User: The target is a BLUF domain-containing protein from Hyphomicrobiales.

Target sequence: MAVRLVYASKLASGVKSSDIDAIAATSADRNARRGITGILALDGDHVCQILEGPDADVSSLFDTIIKDRRHEGVVELHRTPIDRPRFAGWGMARRPMIDVVMMAYAD

Starting nanobody, numbered sequentially along the chain: QVQLVESGGGLVQAGGSLRLSCAASGIIFSNFMMAWYRQDPGKQRALVARIWNTGGTGYDDSVKGRFTISRDNAKNTVHLQMNSLKPEDTAVYYCNAFDLGTLEDYWGQGTQVTVSS

Co-folded model of the target and the binder:
């Protein structure tokens, strides 16, 4: 019923600090209401996001994410059923991409 | 507020073993993913091993099968058992606590591990 989805992408050229702040604020609100947890990580202009939550809600969100013009080159890296989320909430953080990818892979 | 204190580093011959320990204070341990990172001079810290608050683990490929991360929630400690050590494992090793709610990192001061050939 619940899934963890991981994708990578790259910020579009011209994305400003105010755009990033707006993404954080809008995403936090939406994700809290949908029971979606995880992390949106930035490493320069490289993006990696982990999303955890109900399959239907995560899949619907990912369809929206693919269409978002503030990034490009979206690649789904991993999708797996989960019993429980690993993250307690959703947020944005600056972290090396390899660390975020390693957070996603299973024990 | 949050304090992480590493111990157990030192000099060891290739093929030997070390056990690193990290004592945590000022945190609600069950809210944190714990990890060990290592850093070569002039490079960024690289993740070695992590352990989720629920006990699941993950490892960098270069240490898989040789290193084991564990946590003792009663003592607020995390350990890294390092077996079959190689000279390329020489680094400063850092304990990391990652708040799964706030997404904030906390770091220890580091402990040197030196593996001689």

Expert: All structures and outcomes here come from computed predictions, with no affinity measured.

User: The first trial is G101F, in the binder's CDR3. Would it make the binder better?

Expert: Probably not; it looks worse. The starting design has no reliable pose, and neither does the variant, so contacts cannot explain the decline. The starting design remains the parent, the best so far, on which the next replacement is made.

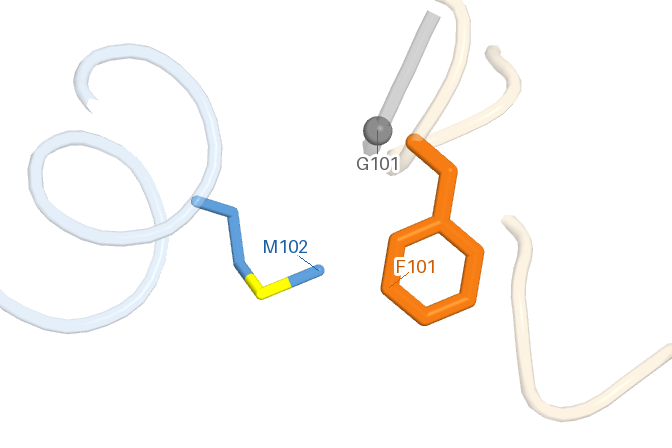
G101F near target M102, with the old binder overlaid on the new pose, the old side chain gray, the new one orange and target residues blue. Only one of the repeated predictions is pictured each time, with dashes for its possible hydrogen bonds; the text goes by what most predictions agree on, which may be fewer bonds.

User: Does F98L, also in CDR3, compromise recognition of the target?

Expert: Yes, predicted recognition is compromised. With no trustworthy pose before or after, the cost of exchanging the ring for leucine is unexplained. F98 stays.

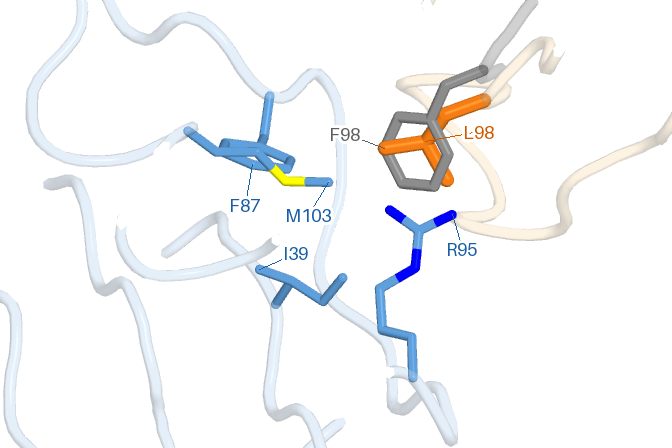
F98L with target I39, F87, R95 and M103.

User: R50L, W52F and T57I come together in CDR2, where the old residues have no established contacts. Is predicted binding lower or higher afterward?

Expert: Much higher, and a confident pose appears. L50 packs against the target's helical M102 and M103, F52 lies against target R86, M103 and A106, and I57 forms a backbone-to-backbone hydrogen bond with target D107. The methionine-rich surface plausibly welcomes hydrophobic partners, though this trial cannot divide the credit. All three replacements enter the parent.

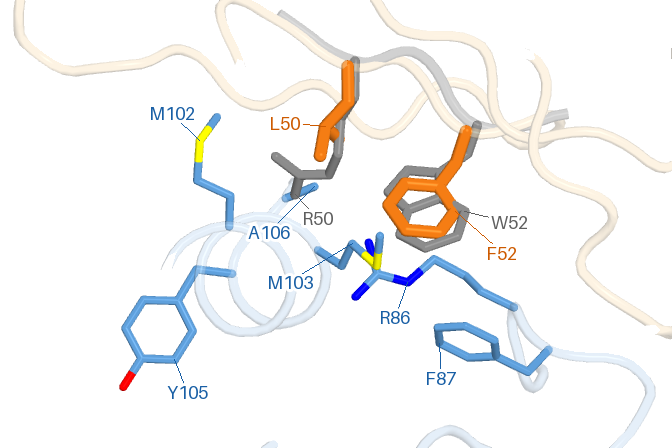
R50L and W52F with target R86, M102, M103 and A106.

User: L50R restores arginine where leucine meets target M102 and M103. Would it make the binder better?

Expert: Probably not; it looks far worse, and the model no longer settles on a pose. This isolates position 50 as essential to the earlier gain. A long, charged side chain is likely hard to bury against two methionines. L50 stays.

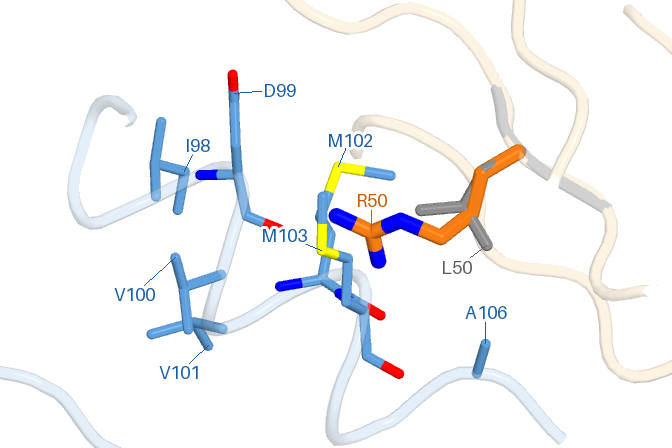
L50R overlaid on the parent's pose, with target D99, M102, M103 and A106.

User: The binder's F98 now rests on target R95 and M103. Does F98M compromise recognition?

Expert: Yes, recognition is severely compromised in the prediction. Methionine still reaches R95 but loses M103, and the binder's L100 loses its packing on target R86. A flat, rigid ring probably bridges R95 and M103 better than a flexible chain does. The parent keeps F98.

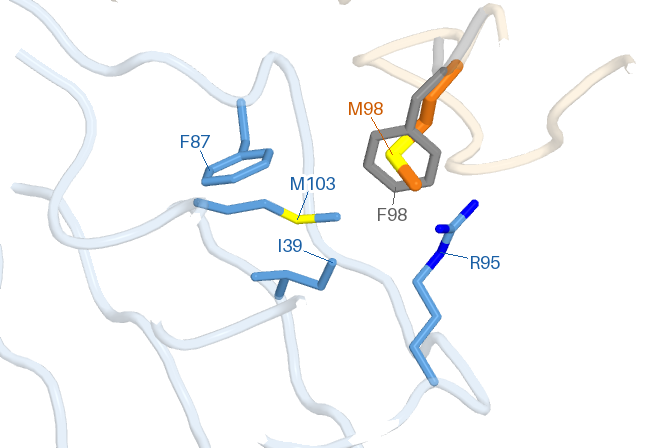
F98M with target I39, F87, R95 and M103.

User: T54, in CDR2, only grazes target R84. Is predicted binding lower or higher after T54V?

Expert: Higher. Valine packs against R84, and the binder's L103 gains contact with target M92, although binder L100 leaves target R86. Swapping a hydroxyl for a methyl preserves the shape and may suit the nonpolar stretch of the arginine side chain. V54 is carried forward.

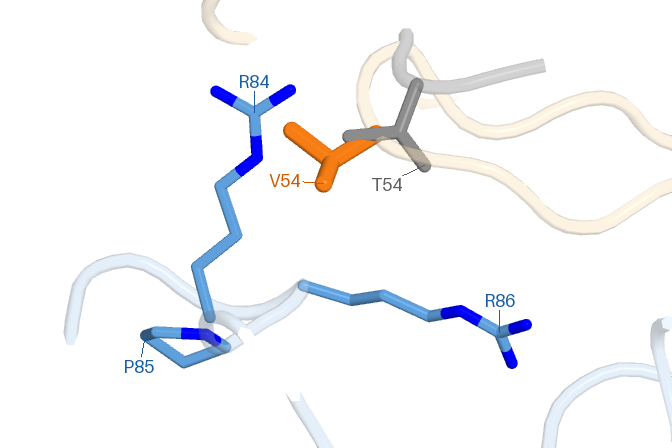
T54V with target R84, P85 and R86.

User: The binder's I57 hydrogen-bonds to target D107, backbone to backbone. Would I57T make the binder better?

Expert: Probably not; it looks unchanged. Threonine keeps the same bond, which needs no side-chain atoms. That suggests T57I contributed little to the earlier triple replacement. The parent retains I57.

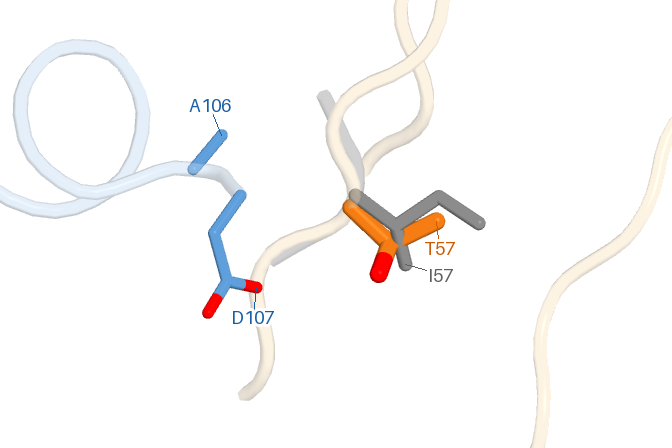
I57T with target A106 and D107.

User: G56, in CDR2, lightly brushes target R86, A106 and D107. Does G56P compromise recognition?

Expert: Yes, predicted recognition suffers badly. Proline makes no lasting contact, and the pose shifts. Binder Y37 loses its hydrogen bond to target R95, binder F98 its packing on R95, and binder V54 its packing on target R84. Proline's ring may forbid a loop shape that glycine allows. G56 stays.

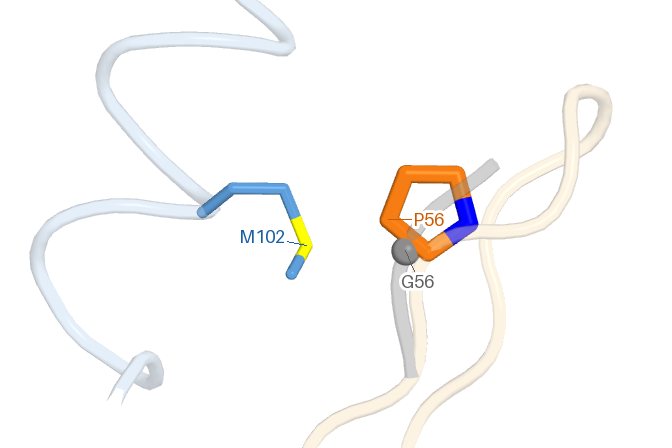
G56P near target M102, with the old binder overlaid on the new pose.

User: The binder's G58 makes only faint contact with target M102 and A106. Is predicted binding lower or higher after G58W?

Expert: Much lower. Tryptophan does pack on both residues, but the binder moves, separating its V54 from target R84 and its L103 from target M92. The large ring seems to win local contact by displacing the rest of the interface. G58 is kept.

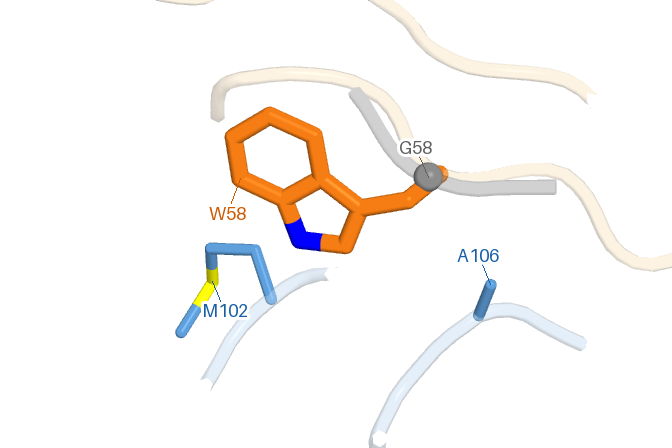
G58W with target M102 and A106.

User: Would I57V, at the residue whose backbone pairs with target D107, make the binder better?

Expert: Probably not; it looks about the same. The hydrogen bond survives again. Isoleucine, threonine and valine, all beta-branched, appear interchangeable here, and the parent is unchanged.

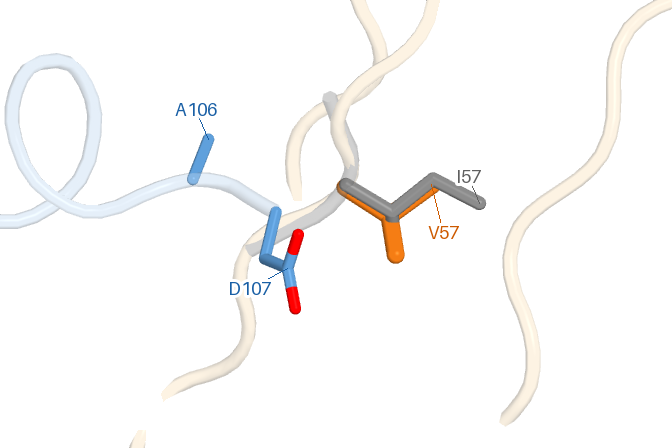
I57V with target A106 and D107.

User: G55, in CDR2, just skims target R86. Does G55W compromise recognition?

Expert: Yes, recognition is predicted to fall sharply, and no dependable pose remains. There may be no room for tryptophan beside the target loop, or the binder's turn may need glycine's flexibility. G55 stays.

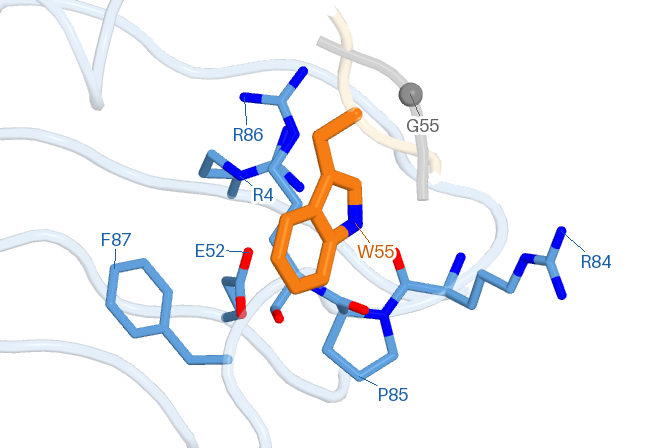
G55W overlaid on the parent's pose, with target R84, P85, R86 and F87.

User: The next trial combines I57T, F98Y and G101N. In the parent, I57 bonds to the backbone of target D107, F98 packs on target R95 and M103, and G101 grazes target A88 and G89. Is predicted binding lower or higher?

Expert: Much lower, with no credible pose. I57T is harmless alone, so suspicion falls on the two CDR3 replacements. Tyrosine's hydroxyl or asparagine's added bulk could disturb a close fit, but their effects cannot be separated. None is adopted.

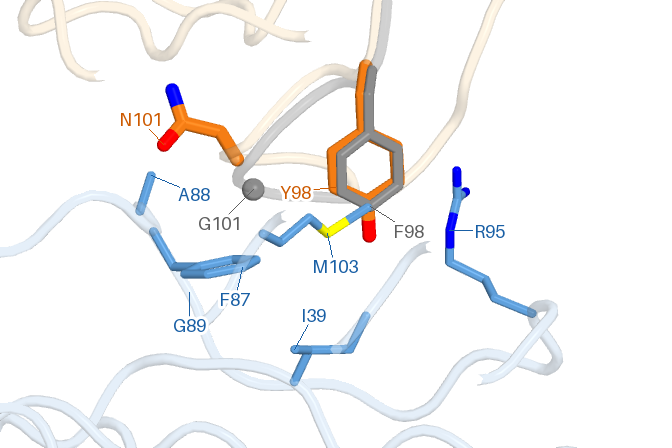
F98Y and G101N overlaid on the parent's pose, with target A88, G89, R95 and M103.

User: What about F52I, V54T and F98D together? F52 contacts target R86, M103 and A106, V54 meets target R84, and F98 meets target R95 and M103. Would these make the binder better?

Expert: Probably not; it looks far worse, and the pose becomes uncertain. The set removes both phenylalanine rings from target M103 and undoes the favorable valine. Aspartate might in principle pair with target R95, but any such benefit evidently fails to compensate. No single replacement can take the blame, and the parent stands.

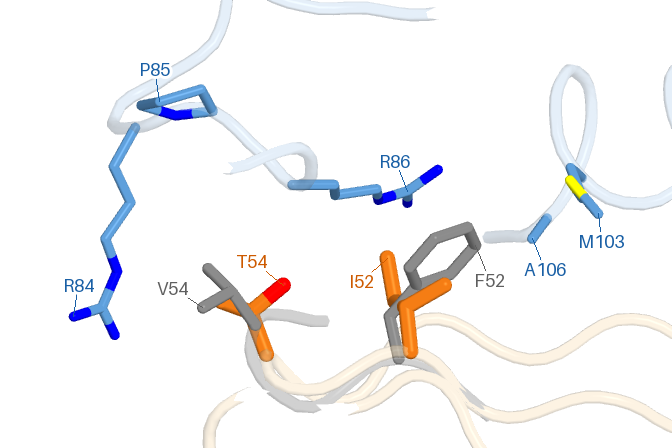
F52I and V54T overlaid on the parent's pose, with target R84, R86, M103 and A106.

User: The binder's L50 spans target M102 and M103. Does L50V compromise recognition?

Expert: Yes, modelled recognition is compromised, though less than with arginine. Valine holds M102 but loses M103, and binder L103 loses target M92. The position appears to need reach as well as hydrophobicity, so leucine stays.

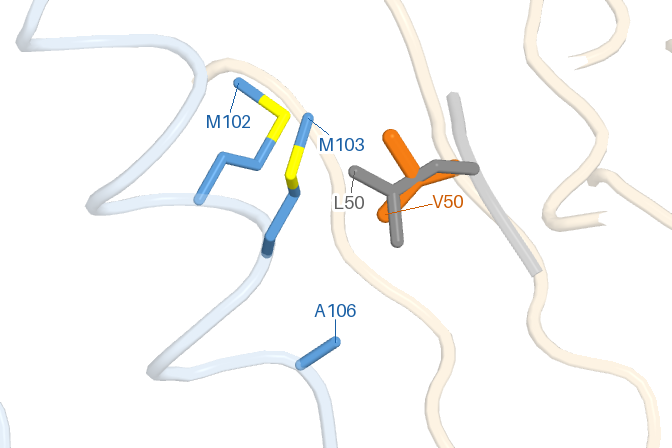
L50V with target M102, M103 and A106.

User: Another trial joins I57Y, F98Y and L103N. I57 pairs with the backbone of target D107, F98 lies on target R95 and M103, and the binder's L103, in CDR3, nestles against target I39, F87, G91 and M92. Is predicted binding lower or higher?

Expert: Much lower, and the pose shifts. Y57 keeps the backbone bond, while Y98 packs on target F87 and R95 but no longer on M103. N103 touches target G91 and hydrogen-bonds to its backbone, giving up leucine's other partners. The new bond probably cannot repay the lost hydrophobic packing, although no replacement is isolated here. The parent is retained.

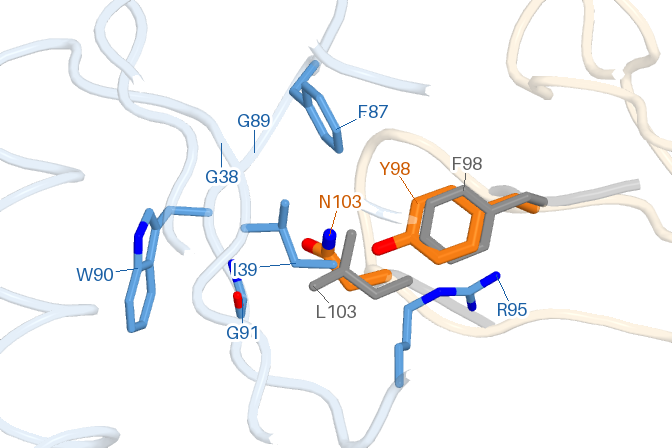
L103N and F98Y with target I39, F87, G91 and R95.

User: The binder's L100, in CDR3, packs on target F87 and shares a backbone hydrogen bond with target A88. Would L100W make the binder better?

Expert: Probably not; it looks far worse, with no convincing pose left. Tryptophan may be too bulky to sit by F87 while holding the backbone close enough to A88. L100 stays.

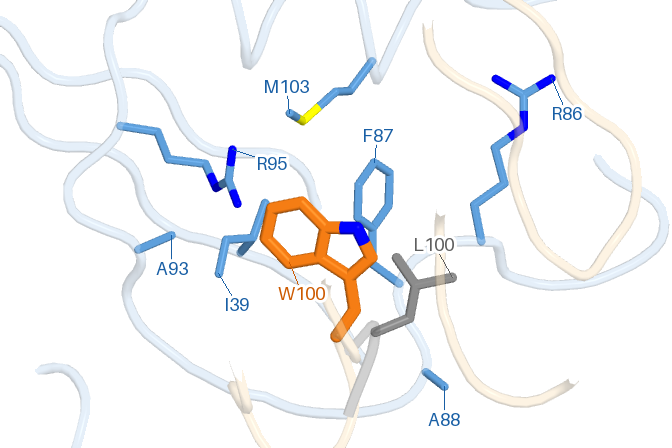
L100W overlaid on the parent's pose, with target R86, F87 and A88.

User: Which design is best overall?

Expert: The one carrying R50L, W52F, T54V and T57I. It is predicted to be far better than the start, with a confident interface.

Final sequence: QVQLVESGGGLVQAGGSLRLSCAASGIIFSNFMMAWYRQDPGKQRALVALIFNVGGIGYDDSVKGRFTISRDNAKNTVHLQMNSLKPEDTAVYYCNAFDLGTLEDYWGQGTQVTVSS

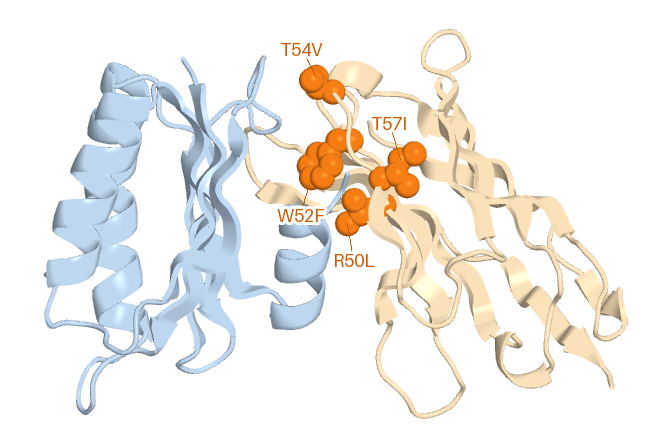
The whole final complex, with the target pale blue, the binder pale orange and side chains that differ from the start as orange spheres.

User: What does this target want from a binder?

Expert: The predictions favor well-fitted hydrophobic side chains around target M102 and M103, supplied by the binder's M33, L47, L50, F52 and F98. The clearest evidence is for leucine at 50 and phenylalanine at 98, while F52 is never tested alone. Binder V54 suits target R84, binder L100 suits target F87, and binder L103 covers the patch of target I39, F87, G91 and M92.

Polar contacts complete the modelled interface. Binder Y37 hydrogen-bonds to target R95 and D99, and binder D105 forms a salt bridge with R95, though neither binder residue is varied. The backbones of binder positions 57 and 100 pair with target D107 and A88 respectively, and 57 accepts isoleucine, valine or threonine.

The predictions favor keeping the binder's glycines at 55, 56 and 58, and more tentatively at 101. They argue against arginine or a shorter side chain at 50, proline at 56, losing the ring at 98, and tryptophan at 55, 58 or 100, where extra bulk appears to upset the fit of the whole binder.